# Substitutions in a nanobody directed at an enterobacterial DUF4354 protein

A loop methionine stands out in this site on the DUF4354 family protein of Enterobacteriaceae, lying where two loops of the starting nanobody (VHH) converge. All structures and binding effects described here are model predictions, and experiments might show otherwise.

Target sequence: MIIQAIPSSEETVVVEGKPMYEKTFKVVVYSKAKEPIELTGYVGCYKAFDEKGKEFDGRMVQADLLGTLKEGAKEGEISFVSDDESIYNAKFVKWSKDCPKLAKHPQ

Starting binder: QVQLQESGGGLVQAGGSLRLSCAASGSKFVFDGMGWYRQAPGKQRELVAVIENGRTDYADSVKGRFTISRDNAKNTVYLQMDSLRPEDTAVYYCNAYYVGSVRIEYWGQGTQVTVSS

Folding the sequences together gives this model.
Amino acid sequence: MIIQAIPSSEETVVVEGKPMYEKTFKVVVYSKAKEPIELTGYVGCYKAFDEKGKEFDGRMVQADLLGTLKEGAKEGEISFVSDDESIYNAKFVKWSKDCPKLAKHPQ
Amino acid sequence: QVQLQESGGGLVQAGGSLRLSCAASGSKFVFDGMGWYRQAPGKQRELVAVIENGRTDYADSVKGRFTISRDNAKNTVYLQMDSLRPEDTAVYYCNAYYVGSVRIEYWGQGTQVTVSS
Repeated sequence: MIIQAIPSSEETVVVEGKPMYEKTFKVVVYSKAKEPIELTGYVGCYKAFDEKGKEFDGRMVQADLLGTLKEGAKEGEISFVSDDESIYNAKFVKWSKDCPKLAKHPQ
Repeated sequence: QVQLQESGGGLVQAGGSLRLSCAASGSKFVFDGMGWYRQAPGKQRELVAVIENGRTDYADSVKGRFTISRDNAKNTVYLQMDSLRPEDTAVYYCNAYYVGSVRIEYWGQGTQVTVSS
């Protein structure tokens, strides 16, 4: 599985009255494998990384980038929102099995 | 601008069933989680059910009677409520959120469920 991510925008957004940083990628996910790959939230999540390996996991994903992937491609956008402006240094998007746990009491 | 709209509430007799729906608009992204809370008069709001990335959790008082599900393509969450009791009478609120170091969440206006004996 190959993930290509191209930065498309960097914006300041307001979340609960606080300025945050949003970086958006246009993403294509390819597989040549005939066996399906499950890109579902209980299997994993997309994460962004800078060139030094710093990770960012506050992401918003379009539905077309989720679900079953078999021989072919999926395309869509992913946005990452952080209180740390270093999110703008992110250049890579990866699929990870190390994801945030189920929130029992979301605020 | 994200908006959540609940529907499916109403008056039902004890032992009956209702199906609540909550549709999200104004976001092109799939929420990491969606859920239902309820608040009865004079009580604090409590979690009823949550679905996050395909995993579910329920309040003990509704396990086996209520089922949460979602349709990611429609950004919609459902609560199937079976074997309803007068104690289930409350305003039910829809919630949707993104997980991570930055918490982003939204709430609906609520829908009334009244269970009479």

Residues are numbered sequentially along each chain, without an antibody numbering scheme. The methionine is target M60, touched by binder F29 in CDR1 and Y98 in CDR3. CDR1 also forms salt bridges with target R59 and E77, CDR2 meets target G41, Y42 and L102, and CDR3 extends to target V15, M20 and V81. Each step modifies the incumbent, the best design so far, and is compared with it. Substitutions always refer to the binder.

## 1. D57Q/I104V

Predicted binding by the D57Q/I104V variant trails that of the incumbent, the starting design. In CDR2, Q57 only grazes the target's C-terminal loop, as the aspartate did. In CDR3, the smaller valine still meets target V15 and V81. Elsewhere, binder N53 loses its backbone hydrogen bond with target Y42, which may contribute, but neither substitution can be singled out.

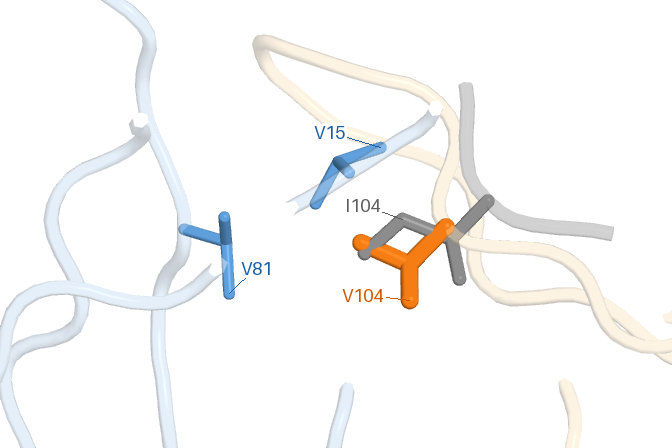
I104V beside target V15 and V81, with the old side chain gray, the new one orange and target residues blue. The close-ups each come from a single predicted structure, whose polar contacts are dashed; only those that persist from model to model count as bonds in the text.

## 2. E52D/T56N

The E52D/T56N change in CDR2 is predicted to be neutral for binding. The shorter aspartate keeps contact with target L102 but loses the glutamate's hydrogen bonds to the L102 and A103 backbone, while position 56 gives up a marginal contact. Binder D32 and N53 now lie against target L102, possibly compensating. The incumbent stays.

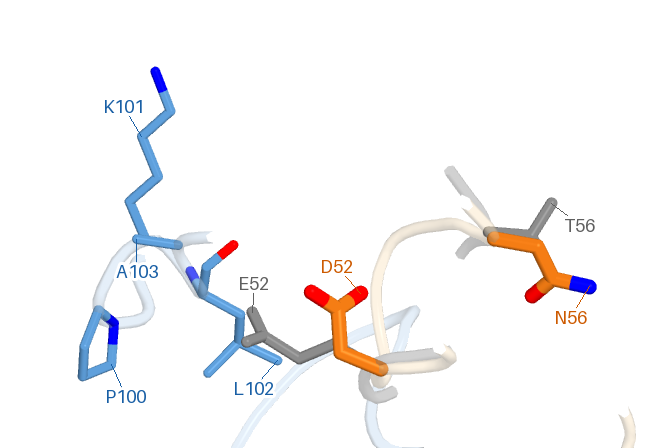
E52D/T56N with target P100, K101, L102 and A103.

## 3. Y97I/V99T

Modelled binding after Y97I/V99T is on par with that of the incumbent, which is retained. CDR3 position 97 is peripheral with either side chain. Threonine, similar in shape to valine, shifts the contact at 99 from target P100 to L102, suggesting some tolerance along this loop.

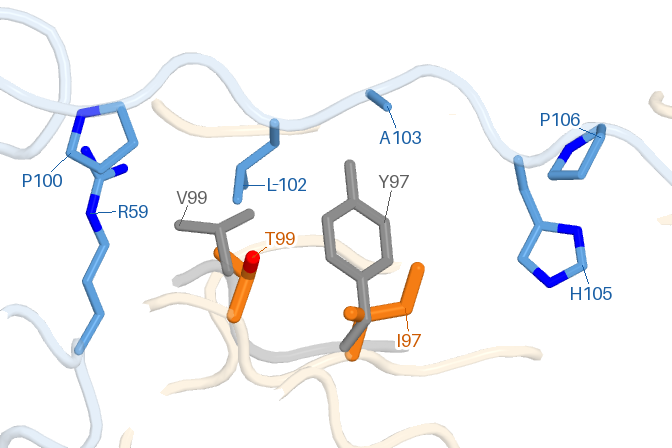
Y97I/V99T with target P100, L102, A103 and H105.

## 4. N95Q/Y98Q

For N95Q/Y98Q in CDR3, the computed effect on binding is strongly unfavorable. Binder N95 has no stable target contact, whereas Y98 rests against target M60, an aromatic-methionine pairing that glutamine cannot reproduce. The variant has no reliably modelled complex, so loss of that pairing remains only a possible cause.

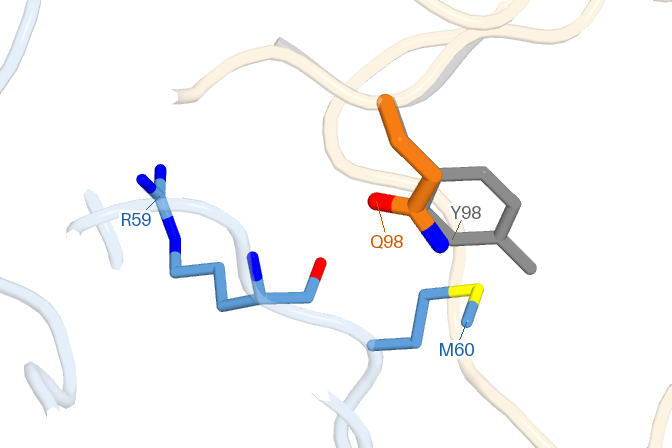
Y98Q near target R59 and M60.

## 5. F29Y/S101D

Were the binder to take on F29Y/S101D, the predicted result would be an improvement in binding. Y29 retains the ring's contacts with target M60, V61, Q62, E77 and S79, though not I78. In CDR3, where serine only brushed target D57, D101 lies against target F56 and D57 and hydrogen-bonds to the D57 backbone, including a main-chain pairing.

These bonds may outweigh both the repulsion between the aspartates and the backbone bonds lost by binder E52 and N53. The individual contributions are unresolved, and both substitutions enter the incumbent.

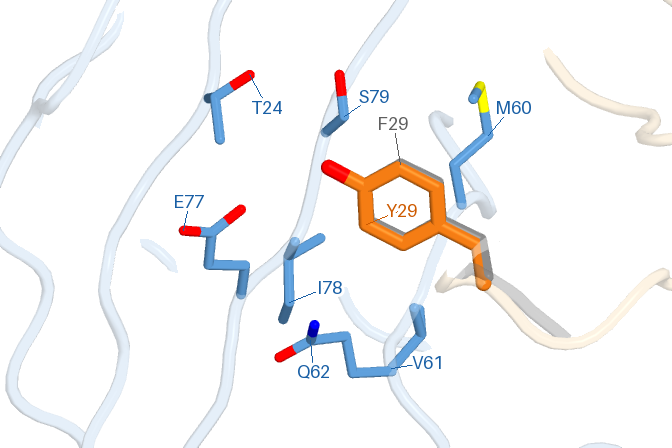
F29Y with target M60, V61, Q62, E77, I78 and S79.

## 6. Y29A/E52S

Predicted binding by the Y29A/E52S variant falls far below that of the incumbent. Alanine reaches target M60 and V61 but not Q62, E77 or S79, and binder K28 loses its salt bridge with target E77. Serine at 52 retains only a trace of the glutamate's contact with target L102 and none with H105. Shrinking both side chains probably leaves too little surface buried.

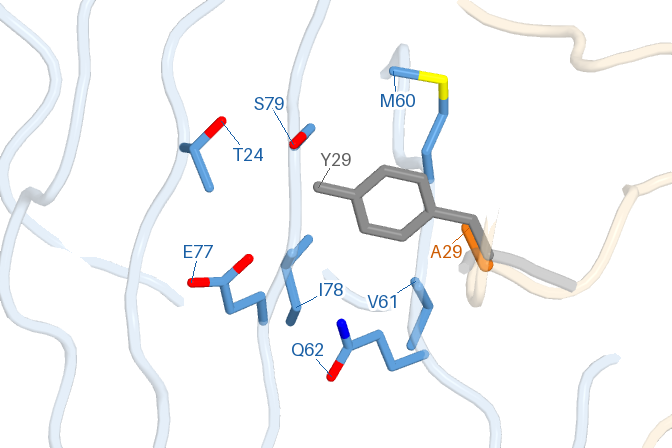
Y29A with target M60, V61, Q62, E77 and S79.

## 7. Y29M/D32Q

The Y29M/D32Q change is expected to hurt binding severely. Methionine covers much of the tyrosine's patch, exchanging target S79 for I78, but is flexible and lacks a flat face. Q32 makes fuller contact with target R59 than the aspartate does in the incumbent, yet no longer complements its charge. Either difference could matter, and the contacts alone do not explain so large a loss.

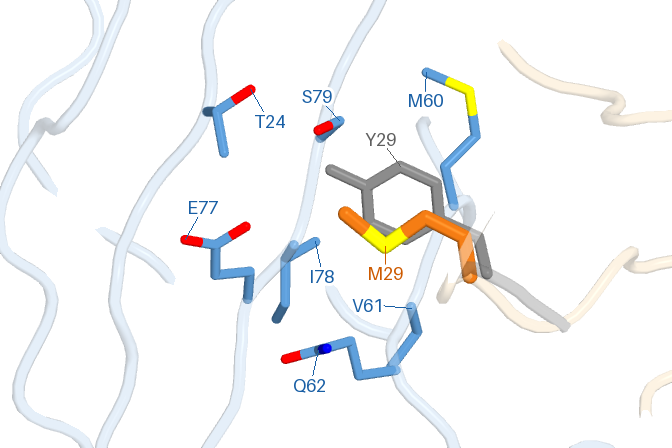
Y29M with target M60, V61, Q62, E77, I78 and S79.

## 8. Y29I/E52Q

Modelled binding after Y29I/E52Q is far worse than that of the incumbent. A branched aliphatic group replaces the ring spanning target M60 to Q62 and the adjacent strand, and an amide replaces the acid beside target L102 and H105. The variant cannot be placed with confidence, so its contacts offer no explanation.

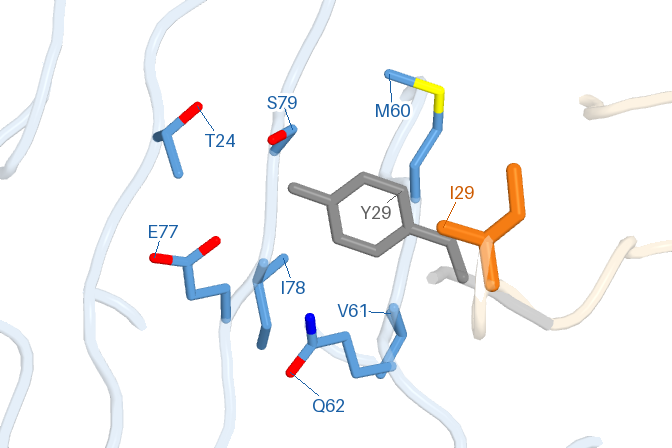
Y29I near target M60, V61, Q62, E77 and S79.

## 9. V30P

For V30P in CDR1, the computed effect on binding is unfavorable. Valine forms a main-chain hydrogen bond with target V61 and touches A63 and L66. Proline touches target Q62 and A63 but loses both L66 and the hydrogen bond. Since proline has no backbone NH to donate, this single substitution suggests that the main-chain pairing matters.

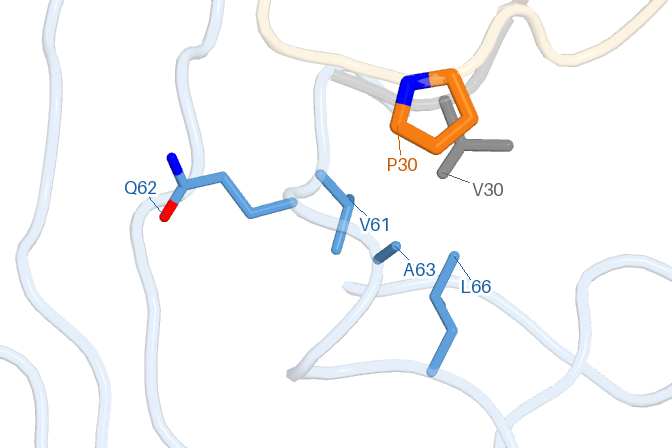
V30P with target V61, Q62, A63 and L66.

## 10. K28L/Y29F

With K28L/Y29F, the binder would be expected to lose binding strength. Leucine touches target Q62 but cannot replace the lysine's salt bridge with E77. Phenylalanine preserves the tyrosine's contacts and adds target I78. The lost charge pair is the more visible cause, although the missing hydroxyl may also count.

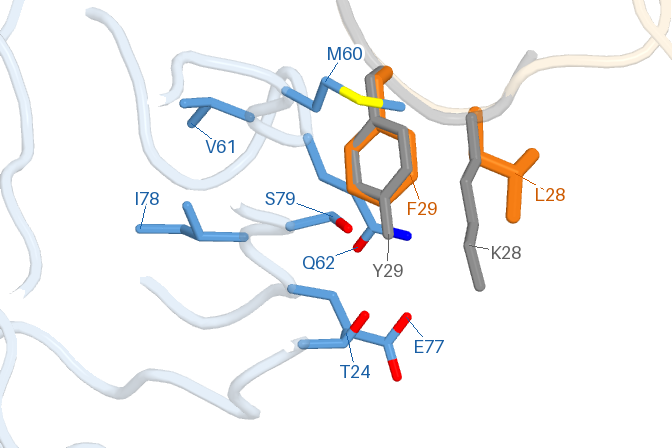
K28L/Y29F with target M60, V61, Q62, E77, I78 and S79.

## 11. N53W/D57L

Predicted binding by the N53W/D57L variant resembles that of the incumbent. Tryptophan extends the asparagine's contacts from target G41 and L102 to Y42 and L66, while binder position 57 still only skims target H105. The wider coverage brings no net benefit in this pair, which is not retained.

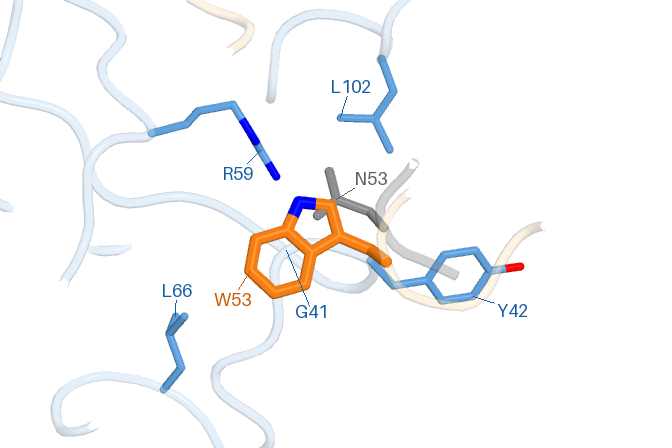
N53W with target G41, Y42, L66 and L102.

## 12. I104L

The I104L change is computed to be neutral for binding. Leucine meets target V15 and V81 just as isoleucine does, so this hydrophobic strand surface appears to accept either branching pattern. The incumbent keeps isoleucine.

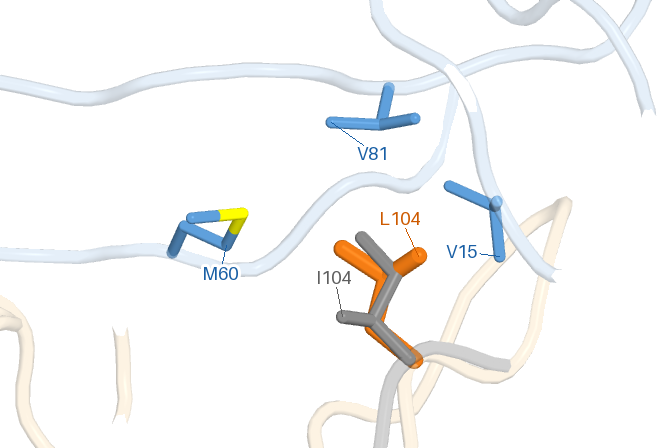
I104L with target V15, M60 and V81.

## 13. G54V/R103D

Modelled binding after G54V/R103D is better than that of the incumbent, and both substitutions are carried forward. CDR2 position 54 has no stable target contact before or after. In CDR3, arginine lies against target P106, whereas aspartate only grazes V15.

The gain may be indirect. Binder Y29, L47 and D57 acquire contacts with target I78, K104 and P106, respectively, and binder E105 is no longer close to the like-charged target E16. Removing a positive charge near the target's lysine-bearing tail could also help, but neither substitution is tested alone.

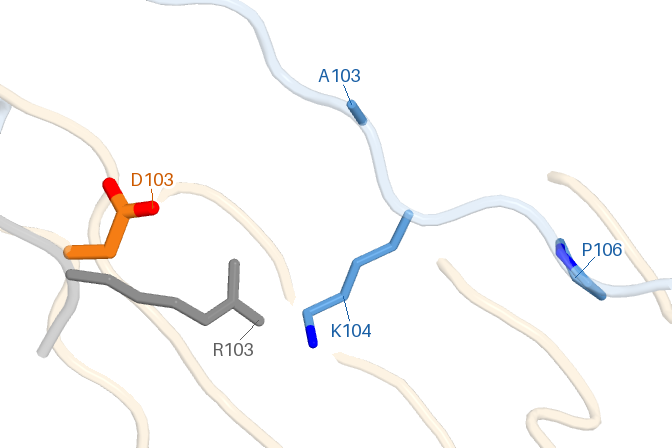
R103D with target A103, K104 and P106.

## 14. Y29F/V102M

For Y29F/V102M, the computed effect on binding is strongly unfavorable. Phenylalanine touches the same residues as tyrosine. In CDR3, however, valine fits against target V15, M20, V81, S82 and D83, and methionine keeps only M20. Binder D101 also loses its main-chain pairing with target D57. The longer side chain may displace the loop, though a role for Y29F is not excluded.

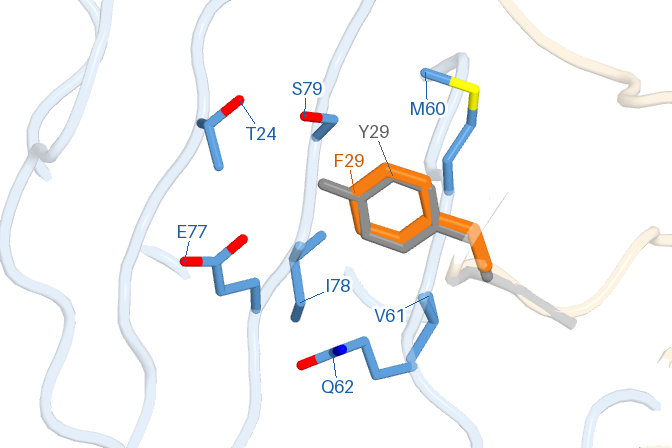
Y29F with target M60, V61, Q62, E77, I78 and S79.

## 15. Y29L/E105D

Were the binder to take on Y29L/E105D, the predicted result would be a large loss of binding. The pair removes the CDR1 ring and shortens the CDR3 acid that forms a salt bridge with target K104. No dependable binding geometry emerges, leaving open which interaction suffers.

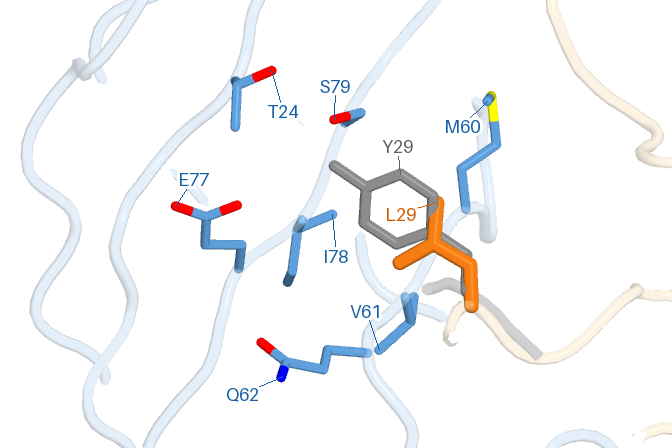
Y29L near target M60, V61, Q62, E77, I78 and S79.

## 16. N53S

Predicted binding by the N53S variant is comparable to that of the incumbent. Serine sits more closely against target G41 and Y42, which asparagine only brushes in this design. A small polar group apparently adds little here, and it is not adopted.

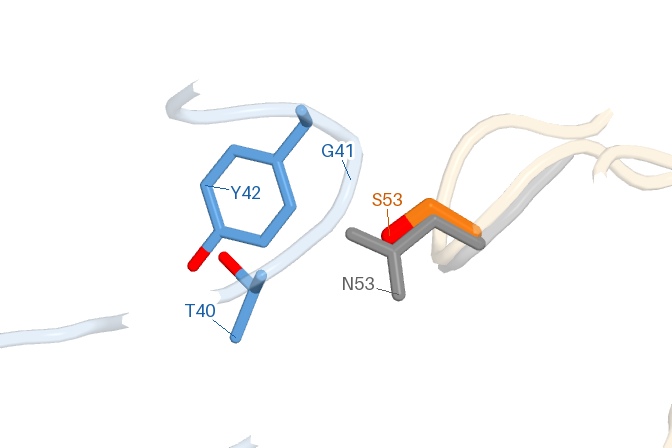
N53S with target T40, G41 and Y42.

## 17. N53Y

The N53Y change is predicted to help binding and joins the incumbent. Tyrosine turns the faint contacts with target G41 and Y42 into firm ones and reaches L102. Nearby, binder R55 gains hydrogen bonds to target H105 and the K104 backbone. The ring may brace CDR2 between the two target loops. Bulk alone seems insufficient, since tryptophan gave no gain in step 11, albeit alongside D57L in an earlier incumbent.

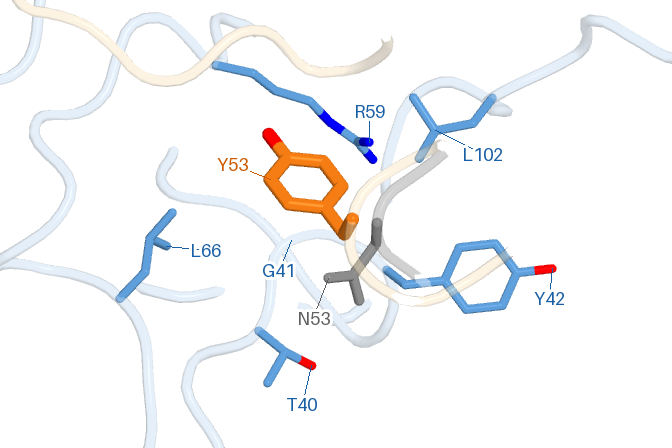
N53Y with target G41, Y42, R59, L66 and L102.

## 18. Y29D/Y53D

Modelled binding after Y29D/Y53D is much weaker than that of the incumbent. D29 retains only target M60 and V61 and puts an acid in a patch bordered by E77. D53 hydrogen-bonds to the backbone of target G41 and Y42 but abandons L102. Binder D32 also loses target R59 and L102. The new polar bonds apparently cannot offset the removal of both rings.

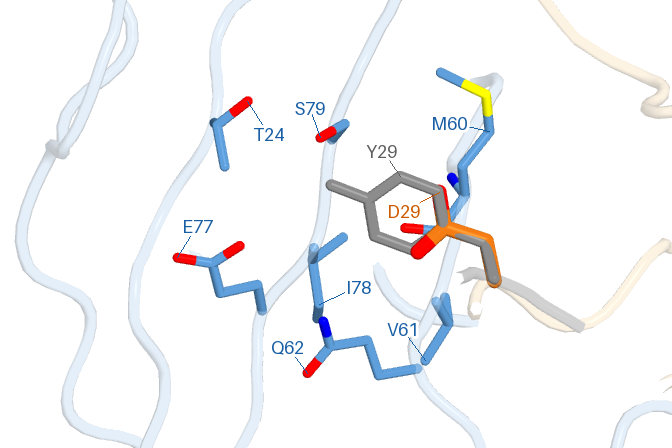
Y29D with target M60, V61, Q62, E77, I78 and S79.

## 19. V102H

For V102H, the computed effect on binding is unfavorable. Histidine keeps target M20 but loses the valine's contacts with V81, S82 and D83, and binder R55 loses its hydrogen bond to target H105. Methionine retreated similarly in step 14, suggesting that this position suits a compact hydrophobic side chain.

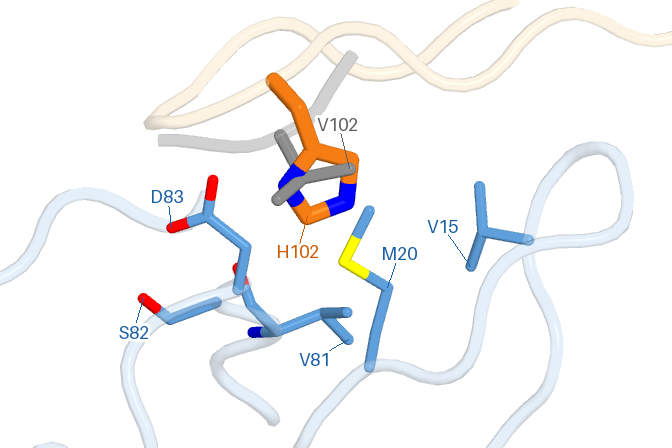
V102H with target V15, M20, V81, S82 and D83.

## Best design and requirements of the site

The best design is that of step 17, carrying F29Y/N53Y/G54V/S101D/R103D. Its interface is modelled with confidence, and its predicted binding is far better than that of the starting design.

Best design: QVQLQESGGGLVQAGGSLRLSCAASGSKYVFDGMGWYRQAPGKQRELVAVIEYVRTDYADSVKGRFTISRDNAKNTVYLQMDSLRPEDTAVYYCNAYYVGDVDIEYWGQGTQVTVSS

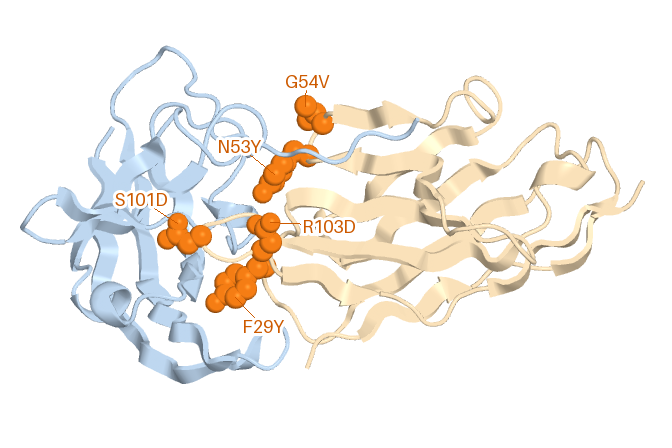
The whole final complex, with the target pale blue, the binder pale orange and side chains that differ from the start shown as orange spheres.

In CDR1, the predictions favor an aromatic residue at 29, spanning target M60 to Q62 and the E77 to S79 strand. Every variant replacing Y29 fares worse, including those with phenylalanine, although each carries a second substitution. The flanking positions appear to need a positive charge at 28 for target E77 and a free backbone NH at 30 for target V61.

In CDR2, the predictions favor tyrosine at 53, against target G41, Y42 and L102. In CDR3, they favor compact valine at 102 and isoleucine or leucine at 104 against the strands bearing target V81. Paired substitutions give weaker support to binder Y98 against target M60, D101 along the target D57 backbone, and E105 opposite target K104.

The changes to avoid, on these predictions, are proline at 30, larger side chains at 102 and, less certainly, loss of the ring at 29 or the charge at 28.